Side-chain swaps in a nanobody modelled against ribosomal protein uL22

Target, large ribosomal subunit protein uL22 from an unclassified Candidatus Omnitrophota bacterium (possibly one domain): MIAKAKAKYLRISPQKIRLVTVLLKGMSTEKALAVLKSMNKKGAVYLEKVLHSAIANAKNRGFKEDKLFISKVTADPGPVLKRYRAASFGRATTIRKRTSHVLVELDTKEETLSKTNKGR

Starting nanobody, numbered sequentially rather than by an antibody scheme: EVQLVESGGGLVQAGGSLGLSCSASGLTLSKTIAGWYRQAPGKQREFVARILTNGKTLYADTVKGRFTISRDNAKNTVYLQMNSLKPEDTAVYYCSSVSLDYGLYWGQGTLVTVSS

Here is the predicted structure of the unmutated complex.
Amino acid sequence: MIAKAKAKYLRISPQKIRLVTVLLKGMSTEKALAVLKSMNKKGAVYLEKVLHSAIANAKNRGFKEDKLFISKVTADPGPVLKRYRAASFGRATTIRKRTSHVLVELDTKEETLSKTNKGR
Amino acid sequence: EVQLVESGGGLVQAGGSLGLSCSASGLTLSKTIAGWYRQAPGKQREFVARILTNGKTLYADTVKGRFTISRDNAKNTVYLQMNSLKPEDTAVYYCSSVSLDYGLYWGQGTLVTVSS
Repeated sequence: MIAKAKAKYLRISPQKIRLVTVLLKGMSTEKALAVLKSMNKKGAVYLEKVLHSAIANAKNRGFKEDKLFISKVTADPGPVLKRYRAASFGRATTIRKRTSHVLVELDTKEETLSKTNKGR
Repeated sequence: EVQLVESGGGLVQAGGSLGLSCSASGLTLSKTIAGWYRQAPGKQREFVARILTNGKTLYADTVKGRFTISRDNAKNTVYLQMNSLKPEDTAVYYCSSVSLDYGLYWGQGTLVTVSS
């Protein structure tokens, strides 16, 4: 792992966002961005932003963007938010809004000696 | 009820060609990311090819230049043309469809065996 980014408290369920993360594992960052843009949905936008952050972190460490690939992408459960909704016919329902914590880790196909950090 | 049904698998000699198809019902493939994955015995299922909603295609490095994914929107069917087949292409091939609206669906799989 040479760079990562996280986003917490995303207003999308882990089950739903994992539909996307399954597609992205092992992909080059260029291909992953193309997939995310084609979905044009809020869950994909969250992942696109996290991926851009991870790419920026890798570039700041001197890695070439065209050599980057997704080594790990996970969606963990965050807090469940309870919302109250008045129902028709005099009934009330409680709705549960799941949240997610997303992690993206990048690695590089580029071979350099400084990338094999033995002190981590 | 959503169904993805693969067909076209079989036995083929190395260097040969084989075409797979996947017919969908219960969803519109052109509104999803459709694709093909494969699983060889004892290995994890791996990505092969994907066609995006805008028609852009993506391929695994191991098949690029040999395999072609396409989609026929009128028939609600996605295809995988496999050329220059190698023994390492032997696997069960799965059709997939994913969207955030409908979720992830898999076909039952079709076996492709490439003999030397």

The site is a largely helical face of the target, where nonpolar Leu19, Val20, Leu23, Ala34, Val35 and Met39 lie among Lys16, Lys31 and Lys41. The nanobody initially meets it mainly through CDR2 and CDR3. All structures and binding outcomes here come from computation, not experiment. Each variant is compared with the baseline, the best design up to that point.

The first variant combines Y59V, L100E and G103E. In CDR2, the Tyr59 backbone hydrogen-bonds to target Lys31. In CDR3, Leu100 rests against target Lys16, Leu19, Val20, Lys41 and Gly43, while Gly103 grazes Leu19. The predicted interaction suffers, and no reliable pose emerges. Carboxylates beside nonpolar residues may be costly, although the swaps cannot be separated.

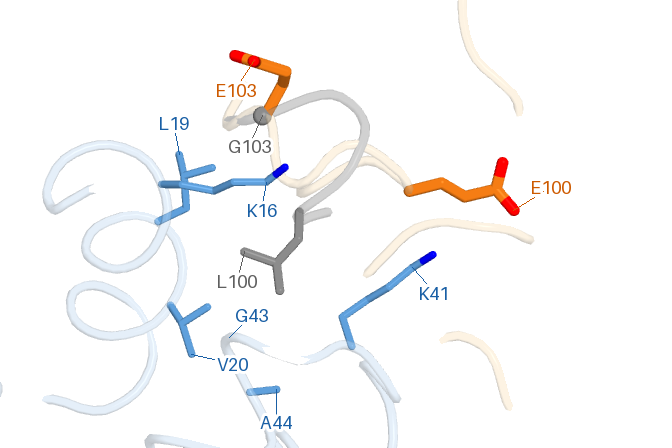
L100E and G103E overlaid on the baseline pose near target Lys16, Leu19, Val20 and Lys41, with old side chains gray, new ones orange and target residues blue. Throughout, dashed lines are the polar contacts of just the one model drawn; only those that persist from model to model count as bonds in the text.

Y59R alone changes the residue whose backbone bonds to target Lys31. The binder is expected to match the baseline in affinity, and the swap is not kept. Arg59 makes the same bond, which plausibly depends little on the side chain.

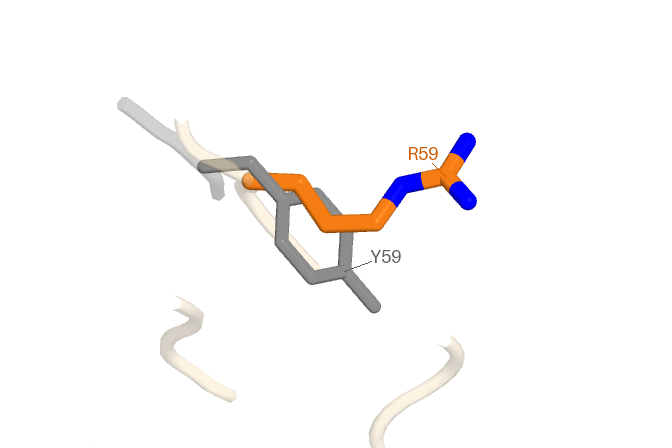
Y59R, with no target residue near enough to draw.

K56E and Y102E replace CDR2 Lys56, which leans on target Ala34, and CDR3 Tyr102, which has no steady contact. The pair is likely a setback. The variant cannot be placed with confidence, so contacts offer no explanation, but added negative charge does not appear sufficient for this lysine-rich surface.

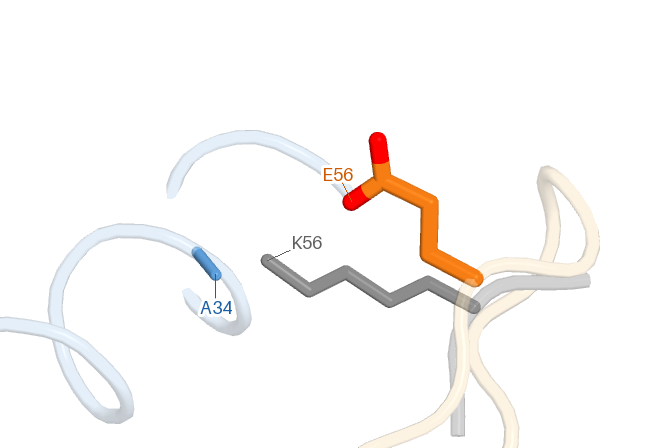
K56E beside target Ala34.

R50L replaces a CDR2 arginine that only brushes target Leu23, Met27 and Val35. The modelled interaction benefits greatly, and this becomes the baseline. Leu50 itself only skims Met27 and Val35, but framework Tyr37 and Phe47 now settle against target Leu23 and Met27, respectively, and Leu58 takes over from Lys56 at target Ala34. Removing a long, charged side chain probably lets the nonpolar surfaces close together.

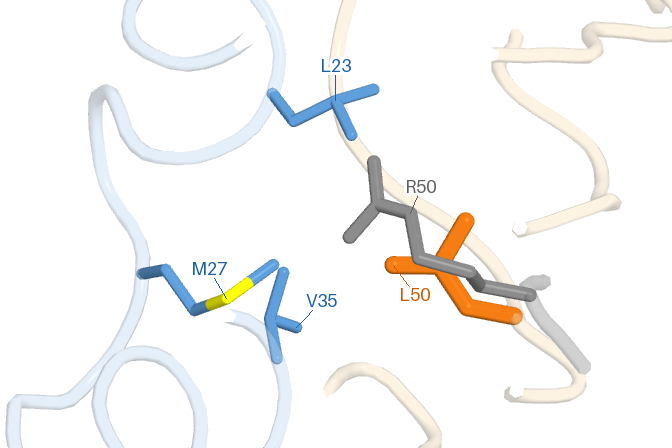
R50L with target Leu23, Met27 and Val35.

V98F and S99Y alter CDR3, where Val98 contacts target Leu19 and Leu23, and Ser99 lightly touches Leu19. The binder is predicted to gain affinity, and both swaps are carried forward. Phe98 extends the contact to target Val20 and Met39, and Tyr99 lies against Lys41. Binder Asp101, already paired with target Lys41, adds a salt bridge to Lys16, while Leu100 leaves target Val20. The rings probably cover the surface more fully.

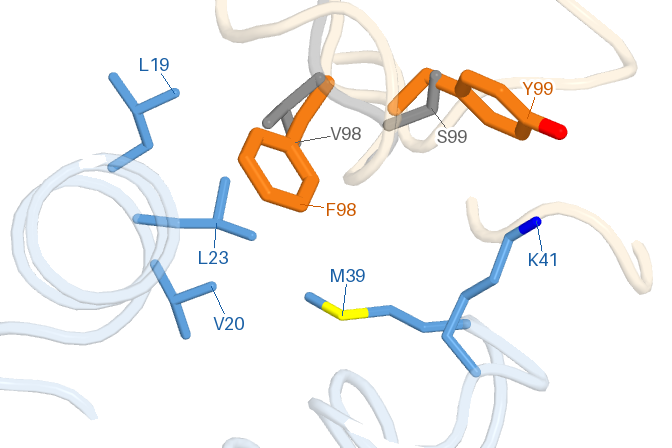
V98F and S99Y with target Leu19, Val20, Leu23, Met39 and Lys41.

F98V and L104M remove the ring spanning target Leu19, Val20, Leu23 and Met39 and replace a CDR3 leucine resting on Val22. This is likely a major setback. Met104 still meets Val22, but Val98 holds only Leu23, and binder Leu100 and Asp101 both lose target Lys16. The missing ring is the more plausible cause.

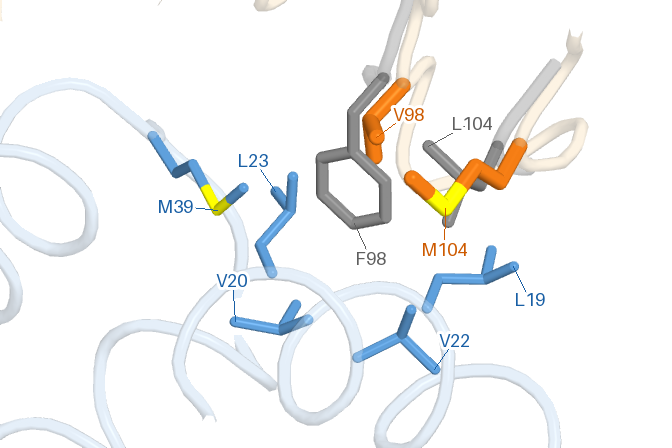
F98V and L104M with target Leu19, Val20, Val22, Leu23 and Met39.

L50F and L100A enlarge Leu50, at the fringe of target Leu23, Met27 and Val35, and shorten Leu100, which now contacts Ile12, Lys16 and Lys41. The computed interaction suffers badly. Phe50 reaches Leu23 and Met27, but binder Tyr37 loses its packing and hydrogen bond with Leu23. Ala100 keeps only Lys41, and the Asp101 bridge to target Lys16 disappears. Crowding at 50 and an unfilled space at 100 may both contribute.

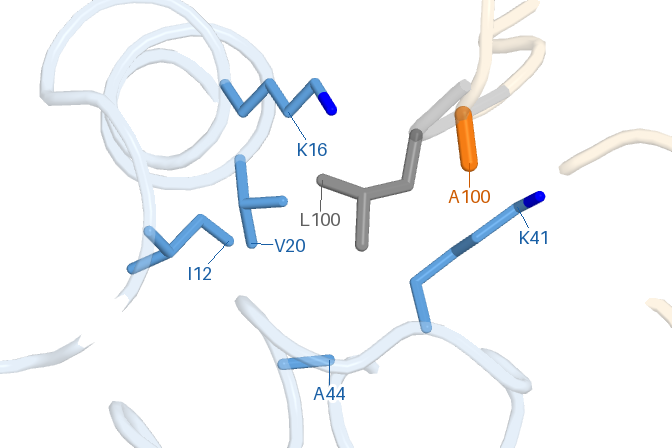
L100A with target Ile12, Lys16, Val20, Lys41 and Ala44.

L58Q, F98Y and L104D affect CDR2 Leu58 against target Lys31, Phe98 on the patch around target Leu23, and Leu104 against target Val22. A large loss in affinity is predicted, with no dependable pose. Each swap adds polarity to a packing contact, possibly burying groups that would rather stay in water.

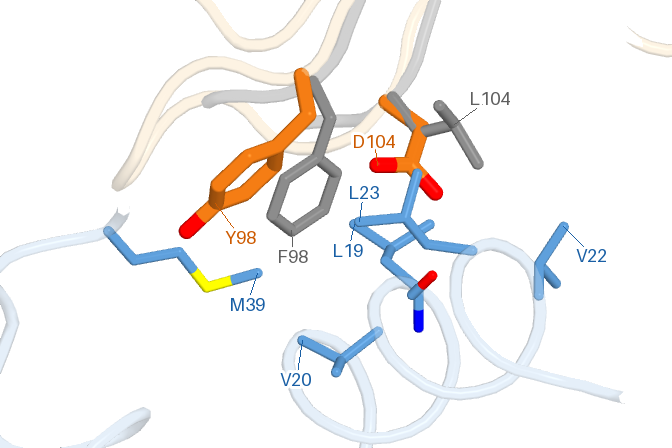
F98Y and L104D overlaid on the baseline pose near target Leu19, Val20, Val22, Leu23 and Met39.

L100W and D101Q replace the leucine touching target Ile12, Lys16 and Lys41 and the aspartate bridging those lysines. The combination is likely a setback. Trp100 spreads across target Lys16, Val20, Met39, Lys41 and Gly43, but Gln101 only grazes the lysines, and binder Tyr37 loses its hydrogen bond to target Leu23. The lost charge pairing may outweigh the added packing.

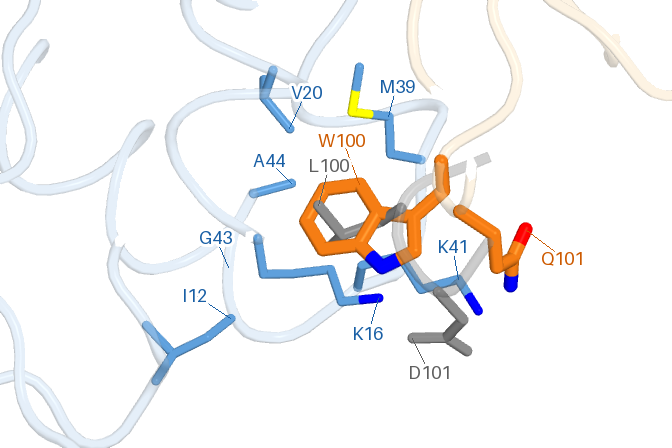
L100W and D101Q with target Ile12, Lys16, Val20, Met39, Lys41 and Gly43.

I33R, Y99P and G103I change CDR1 Ile33 on target Met39, Tyr99 on target Lys41, and Gly103 near target Leu19. The predicted interaction suffers severely. The pose shifts: Arg33 meets target Ile2 and forms a salt bridge with Glu111, Pro99 and Ile103 lack steady partners, and binder Leu52 leaves target Ala34, Val35 and Ser38. A charge facing Met39 or a distorted CDR3 could be responsible.

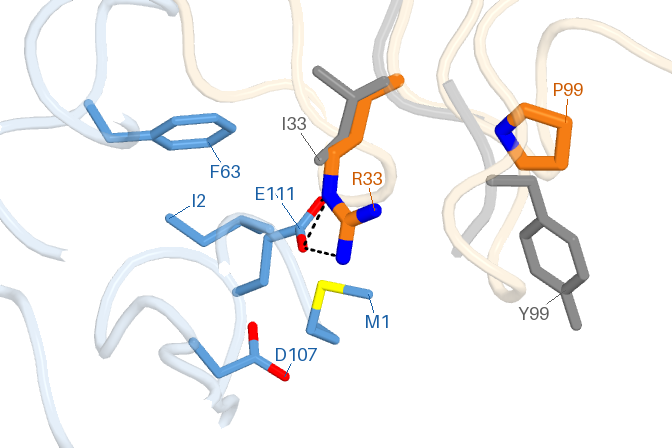
I33R and Y99P, with the earlier binder overlaid on the variant's pose near target Met1, Ile2, Phe63, Asp107 and Glu111.

Y59W and L100Q replace Tyr59, by now only brushing target Lys31, and Leu100, against target Ile12, Lys16 and Lys41. Expected affinity falls far below the baseline. Trp59 remains peripheral, while Gln100 trades its packing for a backbone hydrogen bond to Lys41, and the Asp101 bridge to Lys16 is lost. The polar residue at 100 is the likelier cause.

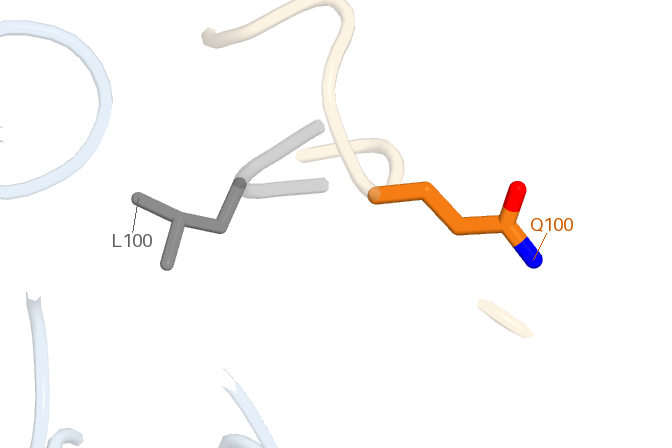
L100Q, with the earlier binder overlaid on the variant's pose and no target residue near enough to draw.

L52I, T57I and L100W involve CDR2 Leu52 on target Ala34, Val35 and Ser38, Thr57 with no steady partner, and Leu100 on target Ile12, Lys16 and Lys41. The set is likely an improvement and becomes the baseline. Ile52 keeps the same partners, and Ile57 gains none. Trp100 adds target Val20, Met39, Gly43 and Ala44, plus a backbone hydrogen bond to Lys16. Binder Phe98 gives up target Leu19, and Asp101 keeps only its Lys41 bridge. The broad indole probably supplies the gain, which would point to D101Q as the liability in the earlier tryptophan variant.

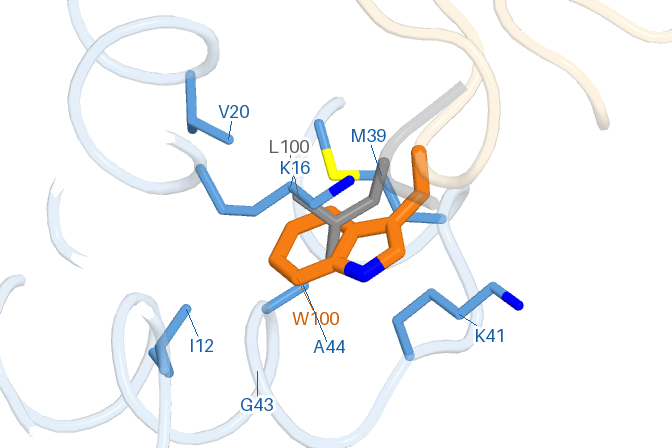
L100W with target Ile12, Lys16, Val20, Met39, Lys41, Gly43 and Ala44.

W100L and Y102F take away that extensively packed indole and the hydroxyl of Tyr102, which has no steady contact. The modelled interaction suffers. Leu100 retains only target Lys41, and Phe102 stays unengaged, although Phe98 regains target Leu19. This supports a role for the size of tryptophan.

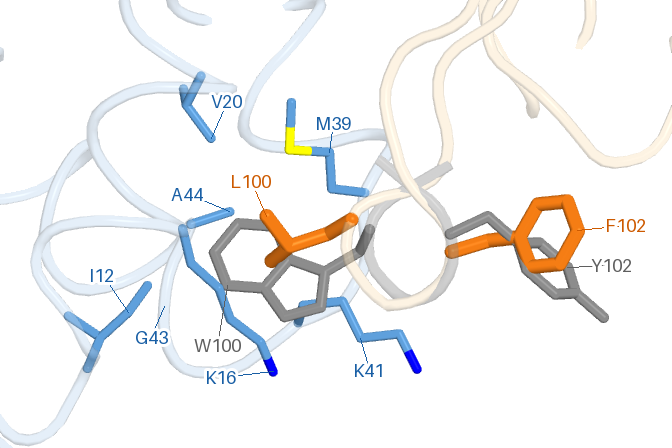
W100L and Y102F with target Ile12, Lys16, Val20, Met39, Lys41, Gly43 and Ala44.

I33T and D101H replace the isoleucine on target Met39 and the aspartate paired with target Lys41. The binder is predicted to lose affinity. Thr33 merely skims target Leu23 and Ser38, and His101 offers Lys41 a hydrogen bond in place of a salt bridge. Either change could account for the decline.

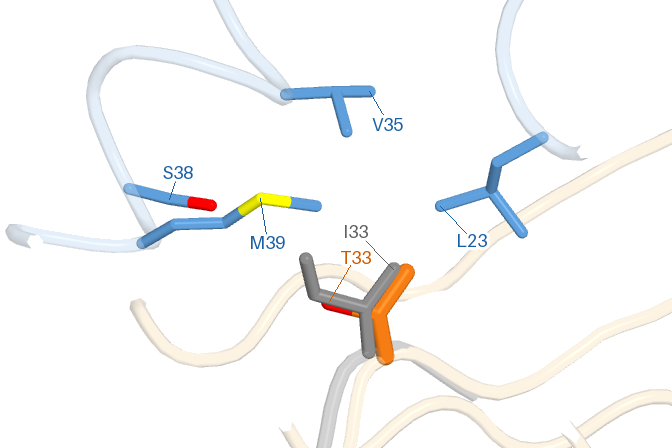
I33T with target Leu23, Val35, Ser38 and Met39.

T53S trims a CDR2 threonine that hydrogen-bonds to the backbone of target Ser38. It is likely a wash, and Thr53 stays. Ser53 touches Ser38 without the bond, suggesting that this exchange costs little.

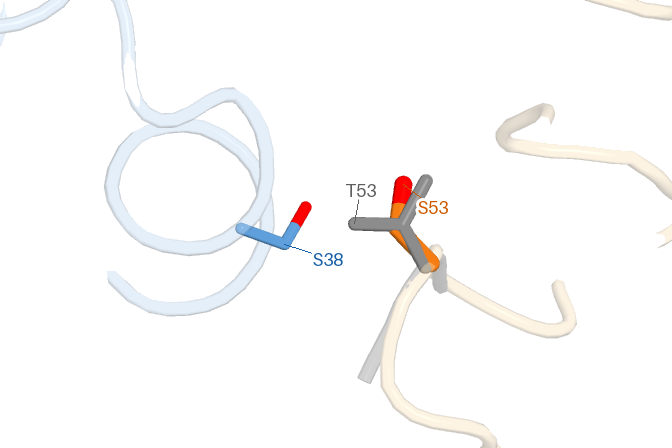
T53S beside target Ser38.

I52P and L104P replace Ile52, on target Ala34, Val35 and Ser38, and Leu104, on target Val22. The computed interaction suffers heavily. Pro52 keeps only Ser38, and Pro104 moves to target Leu23. A few contacts form elsewhere, but binder Gln44, Thr53 and Leu58 lose their links to target Lys25, Ser38 and Lys31, respectively. Proline's restricted backbone may reshape both loops.

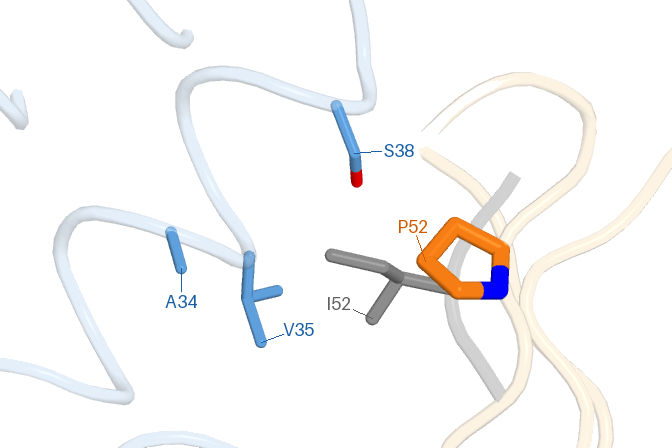
I52P with target Ala34, Val35 and Ser38.

The best design carries R50L, L52I, T57I, V98F, S99Y and L100W, has a confidently modelled interface, and is predicted to bind far better than the starting nanobody.

Final sequence: EVQLVESGGGLVQAGGSLGLSCSASGLTLSKTIAGWYRQAPGKQREFVALIITNGKILYADTVKGRFTISRDNAKNTVYLQMNSLKPEDTAVYYCSSFYWDYGLYWGQGTLVTVSS

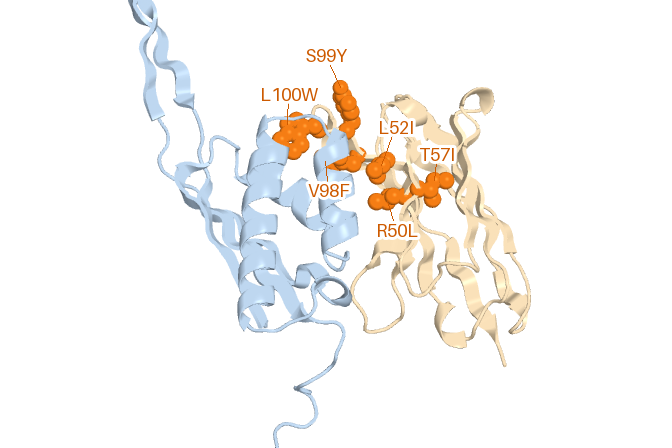
The final complex, with the target pale blue, the binder pale orange and side chains that differ from the start as orange spheres.

For this target, the predictions favor large nonpolar rings in CDR3: Phe98 over target Val20, Leu23 and Met39, and Trp100 between target Lys16 and Lys41. They favor leucine at binder position 50, the only gain traced to a single swap, which appears to let framework Tyr37 and Phe47 reach target Leu23 and Met27. Aliphatic residues at binder positions 33, 52, 58 and 104 complete the packing, while Asp101 pairs with target Lys41 and framework Asp61 with target Lys31 and Lys109. Binder positions 53 and 59 tolerate serine and arginine, respectively.

Mostly on the evidence of combined swaps, the predictions disfavor small or polar residues at binder positions 98 and 100, new charges facing the nonpolar patch, removal of the carboxylate at 101, and prolines in the contacting loops.